# Mutating a minibinder against lipid A biosynthesis lauroyl acyltransferase

An arginine on one of the target's helices lies within reach of two binder helices at once, in a site that mixes basic side chains with exposed hydrophobic ones. The target is lipid A biosynthesis lauroyl acyltransferase from a Gammaproteobacteria bacterium, possibly just one domain of it, and the binder has 65 residues. Every structure and outcome here comes from computation, and none from measurement.

Target sequence: MIEVAIAWHRDPEEFRDRVTTEGLENLDAALAQGKGVLLLCAHFTTLEFGGFLFNLFYKMDVTYRSNKNPLFDAAMFNGRVRHYPAVHDRKDIRSVMRSLKQGHILWYAPDQDYGAKHSVFVPFFGNQAATITATSRFAGINDSAVVFYSHYRNEDNSGYHLHFSPALENYPTGDQKQDAITINRMVEEAIRKQPDQYLWLHKRFKTQATDKSARPY

Starting binder: SERLRETAQEVKNFAIMLILYAMQFAMSVDDGDEEDTKYYFSEVIDTSQELIDAIEEFISVAEAQ

This is the structural model for those sequences.
């Protein structure tokens, strides 16, 4: 919560000397193509602060999803508009597509369960998990580059480490199941670096891979 | 040509947007969310027209090549 409050009210430049990066040149190369960047992340405990620190290097467009608590939604929206040039309602696919067509970086989290109708079941840490197919569809918009961004709190609390994968090659493949396997492997790799920082309480497995697509809850 | 590739990409972009809106429409119907259902249906209709327009532009450019 303190990191979220800092992200909503502080200047990321205050933290520059506490941030290290690995692979930032991968993002630089992706941007140089001028075709939009789908910047993937996973739900780590540092999620909001990782987005805040990203502003040290580039600006990115983000999405928000309505919360049942209107006051919390207003606070989250207002905190994000301070640092991001575009904050899209997640329902507004048109404005999301426009960001990618303009060559912008779009921050996107593929590690949520969206139910069987819009997912395929592929391995995640050895178990079948519902994995959304939207990631490969968004990557097709304007032939956007796909880069995985992970953000970690240092174990000694000295600062933060930001990691950027090479842009995916030959993605999407046209095979939605294979594309989902690829994304899950990237998420697994990021989690394995600091598994205690991932939000395991996120209901990643609530939709089962049975014929009836029963939810495990 | 570059223009032909640009128009082909626009067709692809609107086709993807239509698929995504259609998926959201189907989910909102299943959830019984009347407000979202109306919103996504409107976007499906608008995007369908935009896709048609993009296809017509692609054909026009292809015929001029």
């Amino acid at each position: 919560m303190i990191e979220v409050a800092i992200a909503w009210h502080r200047d990321p430049e205050e933290f520059r000397d506490r941030v290290t990066t690995e692979g930032l040149e991968n993002l630089d190369a992706a941007l140089a193509q001028g075709k939009g960047v789908l910047l993937l992340c996973a739900h780590f405990t540092t999620l909001e602060f990782g987005g805040f620190l990203f502003n040290l290097f580039y600006k990115m467009d983000v999405t928000y999803r309505s919360n049942k608590n209107p006051l919390f939604d207003a606070a989250m929206f207002n905190g994000r508009v301070r640092h991001y040039p575009a904050v899209h309602d997640r329902k507004d696919i048109r404005s999301v597509m426009r960001s990618l067509k303009q060559g912008h970086i779009l921050w996107y989290a593929p590690d949520q369960d969206y139910g069987a109708k819009h997912s395929v079941f592929v391995p995640f840490f050895g178990n079948q998990a519902a994995t959304i197919t939207a990631t490969s569809r968004f990557a097709g918009i304007n032939d956007s580059a796909v880069v995985f961004y992970s953000h970690y709190r240092n174990e000694d609390n000295s600062g933060y480490h930001l990691h950027f994968s090479p842009a995916l090659e030959n993605y999407p493949t046209g095979d939605q199941k294979q594309d989902a396997i690829t994304i899950n492997r990237m998420v697994e790799e990021a989690i394995r670096k600091q598994p205690d920082q991932y939000l395991w309480l996120h209901k990643r497995f609530k939709t089962q891979a049975t014929d009836k697509s029963a939810r495990p809850y | 040509s570059e223009r032909l590739r640009e128009t082909a990409q626009e067709v692809k972009n609107f086709a993807i947007m239509l698929i995504l809106y259609a998926m959201q429409f189907a989910m909102s119907v299943d959830d019984g969310d009347e407000e979202d259902t109306k919103y996504y249906f409107s976007e499906v209709i608008d995007t369908s027209q935009e896709l048609i327009d993009a296809i017509e532009e692609f054909i026009s450019v292809a015929e001029a090549q």

Each design is compared with the parent sequence, meaning the best one so far. Mutations are always in the binder, and target residues are identified as such.

## E50→Q

E50, on the binder's second helix, forms a salt bridge with target R94. What happens when E50→Q removes its charge?

Result: Predicted affinity stays about level, and the parent is kept. Q50 hydrogen-bonds to R94, as does binder T47 now, which may make up for the lost salt bridge.

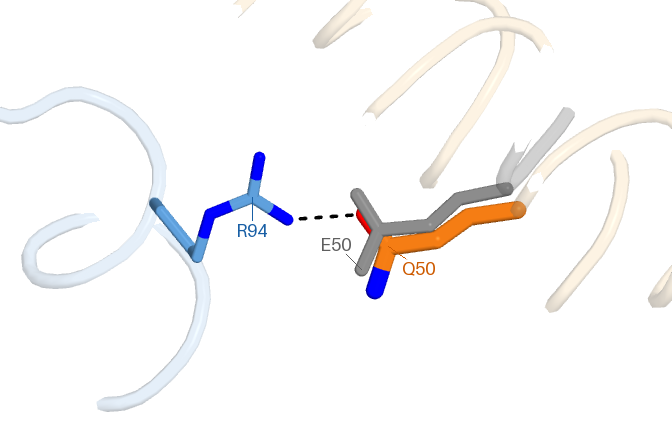
E50→Q beside target R94, with the old side chain in gray, the new one in orange and target residues in blue. Only one of the repeated predictions is pictured each time, with dashes for its possible hydrogen bonds; a bond that most other predictions lack is treated as absent in the text.

## L20→E

L20, on the first helix, rests against target I93, A134, R137 and F138. How does L20→E fare?

Result: Predicted affinity falls sharply, and no reliable binding pose emerges. Although an arginine is nearby, the pocket is mostly nonpolar, and burying a carboxylate there is probably costly.

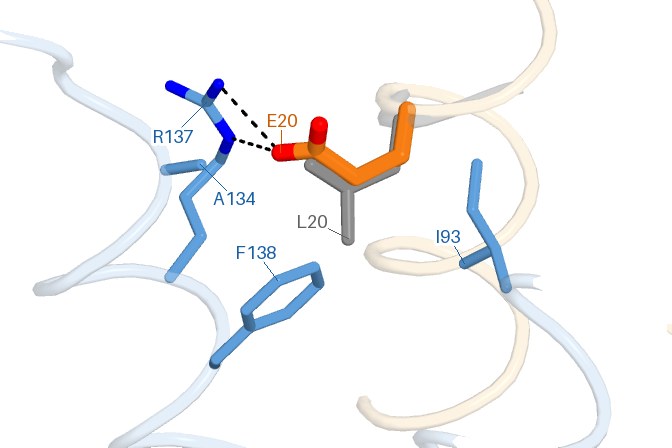
L20→E with target I93, A134, R137 and F138.

## I16→Q and M17→Q

On the first helix, I16 touches target R137, G140 and I141, while M17 touches target I93, R94 and M97. What follows from I16→Q with M17→Q?

Result: The pair is expected to hurt badly, and the binder cannot be placed with confidence. Two amides likely cover this hydrophobic surface poorly, though their separate effects are unresolved here.

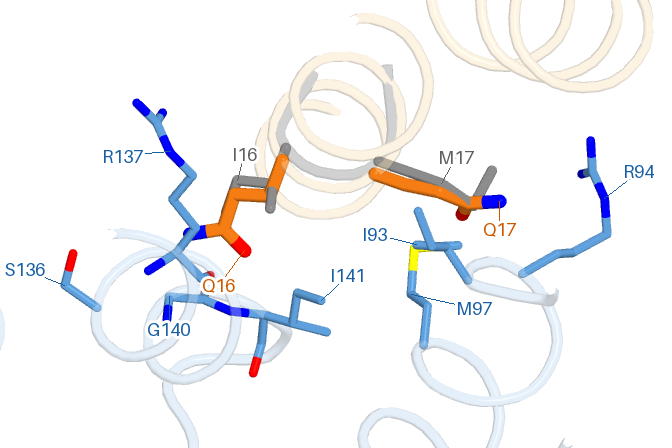
I16→Q and M17→Q, laid onto the parent's pose, with target I93, R94, M97, R137, G140 and I141.

## D46→N

D46, on the second helix, only grazes target R94. Does D46→N make a difference?

Result: The predicted effect is negative. N46 is just as marginal a neighbor, so the contacts offer no explanation, though a longer-range attraction to the basic site may be lost.

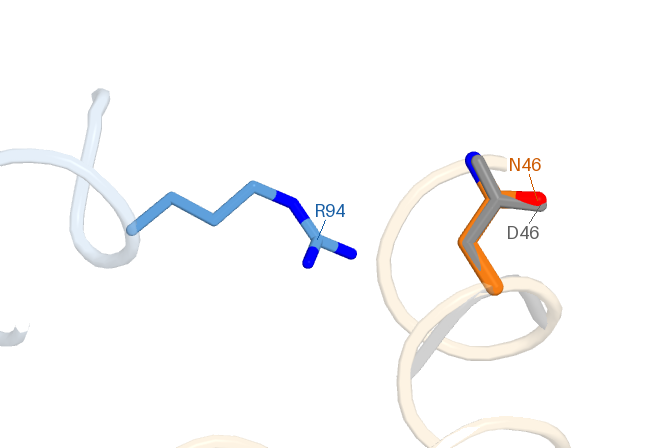
D46→N near target R94.

## Q9→M

Q9, early in the first helix, lies against N142 in a target loop. What does Q9→M do?

Result: This mutation is predicted to strengthen binding and joins the parent sequence. M9 touches both N142 and target D143, so its flexible, nonpolar chain may cover the loop more fully.

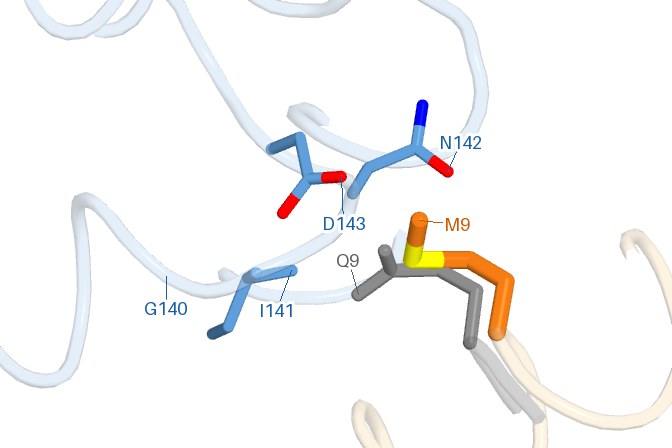
Q9→M with target G140, I141, N142 and D143.

## L20→V and D36→N

L20 occupies the pocket of target I93, A134, R137 and F138, and D36 on the second helix forms a salt bridge with target K91. How do L20→V and D36→N perform together?

Result: The design underperforms severely in silico and has no dependable pose. A shorter side chain in the pocket, a lost charge pair, or both could be responsible.

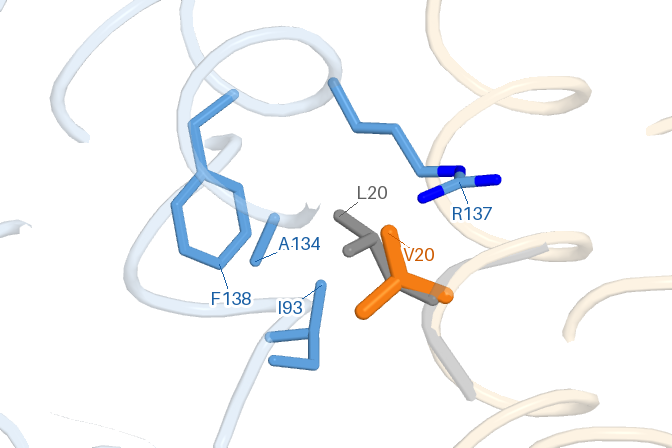
L20→V with target I93, A134, R137 and F138.

## N13→I

N13, on the first helix, hydrogen-bonds to the backbone of target N142. What is the effect of N13→I?

Result: It is predicted to weaken binding greatly. I13 leans on target K101 instead, while binder M9 loses target N142 and D143, and binder F14 loses target M97. Isoleucine's side chain cannot hydrogen-bond, which suggests that the original bond holds this end of the helix in place.

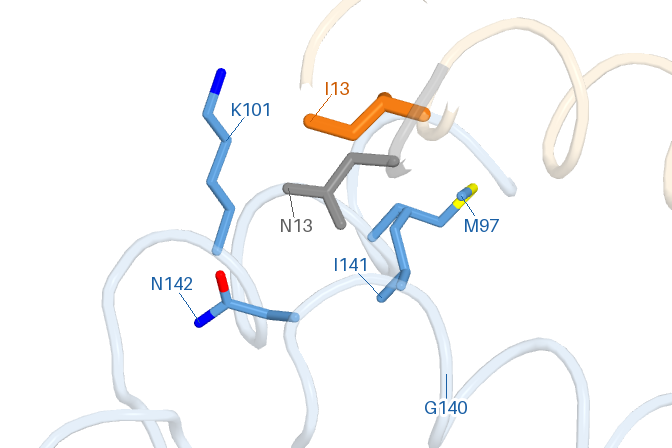
N13→I with target M97, K101, I141 and N142.

## M17→L and M23→E

M17 contacts target I93, R94 and M97, whereas M23, further along the first helix, only brushes target H118 and T133. What comes of M17→L with M23→E?

Result: Predicted affinity rises, and both mutations enter the parent sequence. L17 keeps the same partners, and E23 forms a salt bridge with target R137. The new charge pair or a better leucine fit could account for the gain, as neither is tested alone.

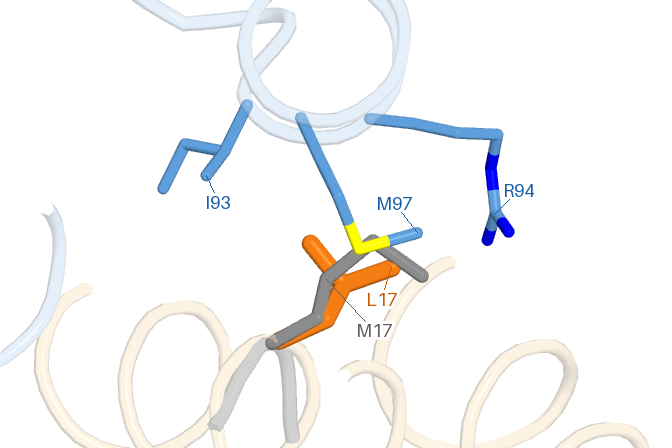
M17→L with target I93, R94 and M97.

## K12→Q and L17→T

K12, on the first helix, touches target G140 and pairs with target D143, while L17 covers target I93, R94 and M97. How does K12→Q with L17→T compare?

Result: The predicted effect is strongly negative. Q12 hydrogen-bonds to D143 and the G140 backbone, and T17 reaches only I93. Reduced hydrophobic coverage is a plausible cause, but the missing salt bridge may contribute.

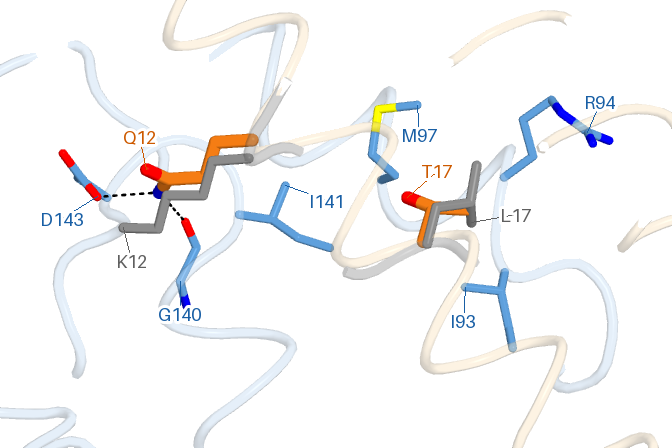
L17→T and K12→Q with target I93, R94, M97, G140 and D143.

## E10→D

E10, on the first helix, forms a salt bridge with target K101. Does the shortening in E10→D matter?

Result: Predicted binding hardly changes, so E10 stays. D10 still pairs with K101, probably because the flexible lysine can meet either acid, although binder K12 slips off target G140.

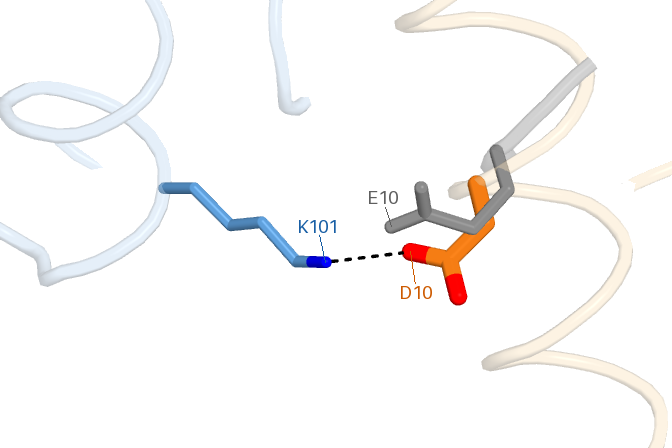
E10→D beside target K101.

## N13→D and M27→D

N13 bonds to the backbone of target N142, and M27, late in the first helix, rests on target H118. What do N13→D and M27→D bring?

Result: Together they are expected to hurt. D13 keeps the backbone bond and gains a salt bridge with target K101, and D27 hydrogen-bonds to H118. Binder K12 and D30 lose packing against target G140 and K117 respectively, but the contacts do not clearly explain the decline.

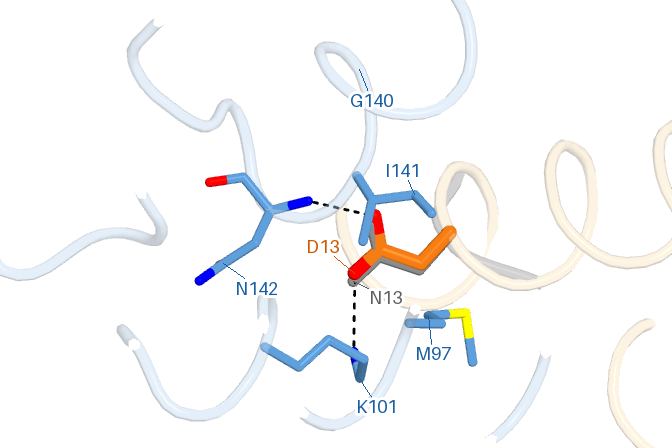
N13→D with target K101, I141 and N142.

## N13→D and A26→D

N13 has its backbone bond to target N142, while A26 on the first helix scarcely reaches target H118. What if N13→D comes with A26→D?

Result: The design roughly matches its parent in silico and is not adopted. D13 again engages target K101 and N142, and D26 pairs with target K117 and hydrogen-bonds to H118. The cost of stripping water from these charges may cancel what the new bonds offer.

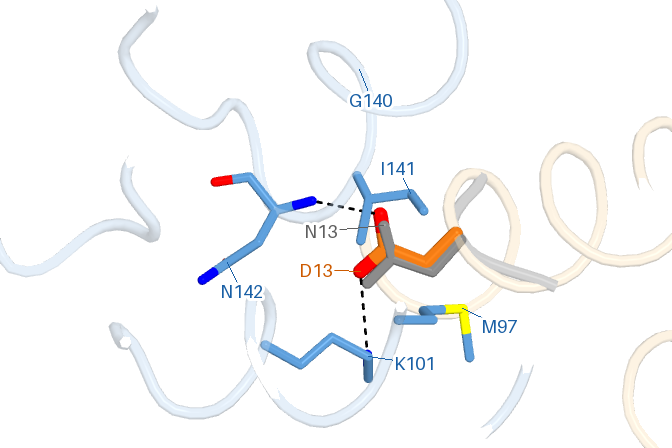
N13→D with target M97, K101, I141 and N142.

## F14→Y

F14, on the first helix, sits against target M97. How does the hydroxyl added by F14→Y affect things?

Result: The predicted effect is neutral, and F14 is retained. Y14 keeps the M97 contact, suggesting that the ring does the work and the hydroxyl adds little.

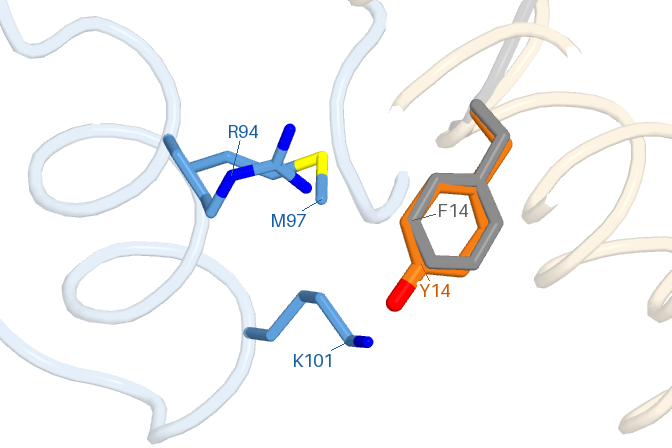
F14→Y with target R94, M97 and K101.

## L17→Q

L17 spans target I93, R94 and M97. What does L17→Q do on its own?

Result: Predicted affinity drops steeply. Q17 touches only M97, binder F14 loses that same partner, and binder T47 no longer bonds to R94. This single mutation points to a need for nonpolar bulk at position 17, consistent with the earlier glutamine and threonine designs.

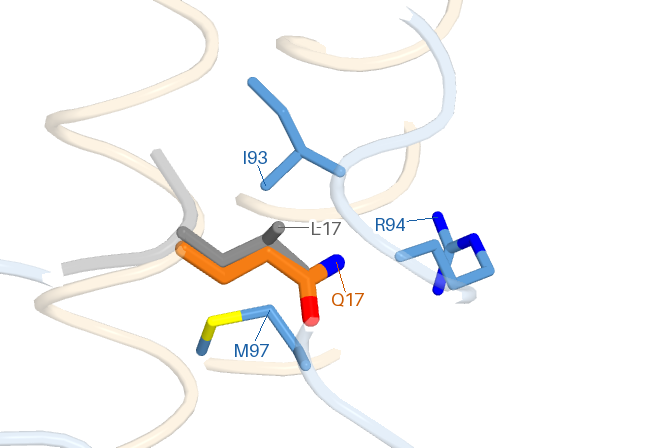
L17→Q with target I93, R94 and M97.

## E50→P

E50 pairs with target R94 from the second helix. What is the outcome of E50→P?

Result: Proline is predicted to weaken binding, and it makes no lasting contact with the target. Since glutamine is tolerated here, the likely cause is the loss of any polar bond to R94, or distortion of the helix.

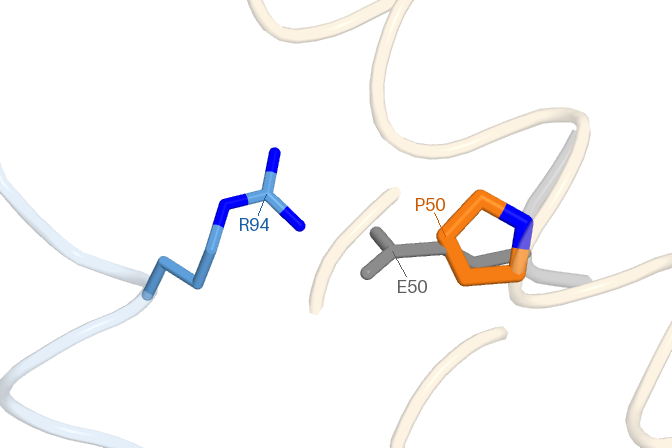
E50→P near target R94.

## E23→Q and T47→I

E23 forms a salt bridge with target R137, and T47 on the second helix hydrogen-bonds to target R94. How do E23→Q and T47→I fare?

Result: This design underperforms by a wide margin in silico. Q23 rests on target H118 instead, and I47 hardly meets R94. Each arginine loses a polar partner, and either loss could be the more costly.

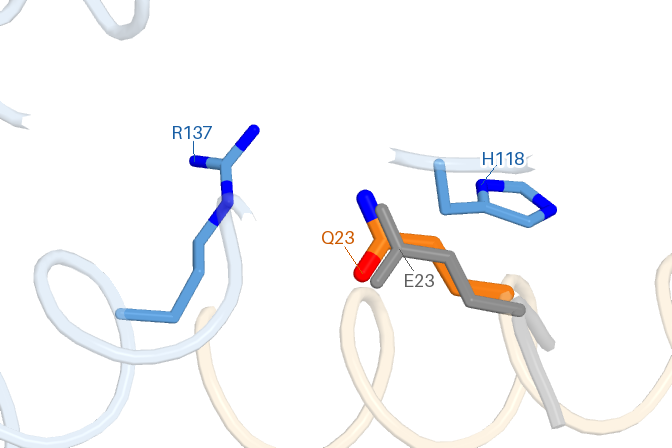
E23→Q with target H118 and R137.

## M27→D and E50→D

M27 lies on target H118, and E50 pairs with target R94. What happens with M27→D and E50→D?

Result: Predicted affinity is essentially unchanged, and the parent stands. D50 keeps its salt bridge, while D27 pairs with target K117 and hydrogen-bonds to H118. Binder D30 loses its packing against K117, so the design may simply trade one contact for another.

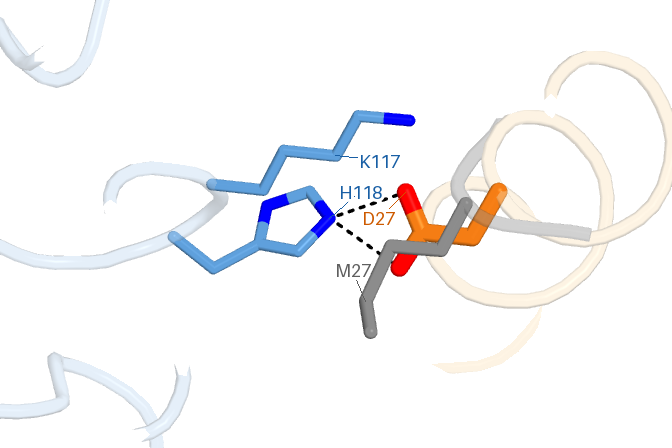
M27→D with target K117 and H118.

## L20→V and A26→K

L20 contacts target I93, R137 and F138, and A26 sits at the fringe of target H118. What follows from L20→V with A26→K?

Result: The combination is expected to hurt. V20 no longer reaches F138, K26 finds no stable partner, and binder D30 loses its salt bridge with target K117. Valine may underfill the pocket, and lysine may be repelled by K117, but the two effects cannot be separated.

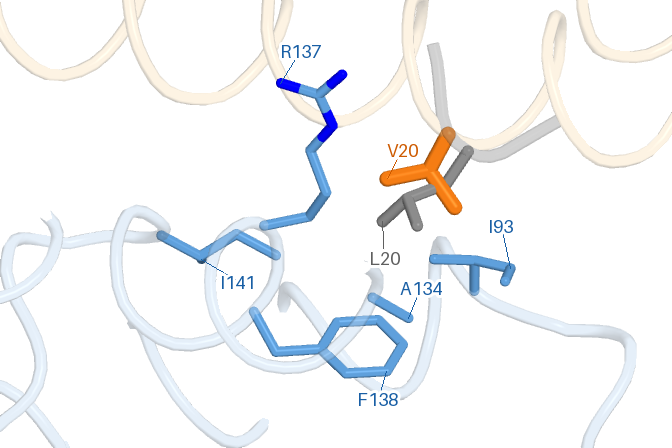
L20→V with target I93, A134, R137, F138 and I141.

## The resulting binder

The best design carries Q9→M, M17→L and M23→E. It far outperforms the starting binder in silico, and its interface is predicted with confidence.

Final binder: SERLRETAMEVKNFAILLILYAEQFAMSVDDGDEEDTKYYFSEVIDTSQELIDAIEEFISVAEAQ

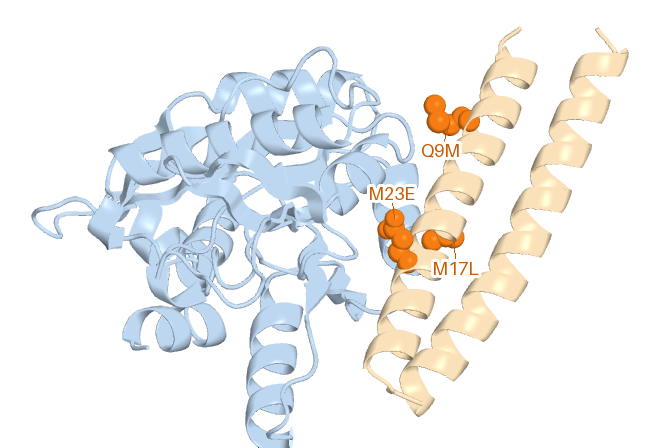
The whole final complex, with the target in pale blue, the binder in pale orange and the side chains that differ from the start as orange spheres.

## What does this target want from a binder?

The predictions favor a hydrophobic stripe along the binder's first helix, where I16, L17 and L20 cover target I93, M97, F138 and I141 and lie against target R94 and R137. Glutamine at 17 and glutamate at 20 are each strongly disfavored, and designs with a smaller residue at either position also do poorly, though always alongside another mutation.

Near the target's N142 loop, they favor methionine over glutamine at binder position 9, and a side chain at 13 that can hydrogen-bond to the backbone. Either phenylalanine or tyrosine suits position 14.

Around this core, the preferred design meets the target's basic residues with acidic and polar partners: binder E10 with K101, E23 with R137, D30 with K117, D36 with K91, and E43, T47 and E50 with R94. Position 10 accepts either acid, and position 50 tolerates glutamine. The predictions argue against proline at 50, asparagine at 46 and giving up E23 and T47 together, and they show no gain from the designs that add aspartates at 13, 26 or 27.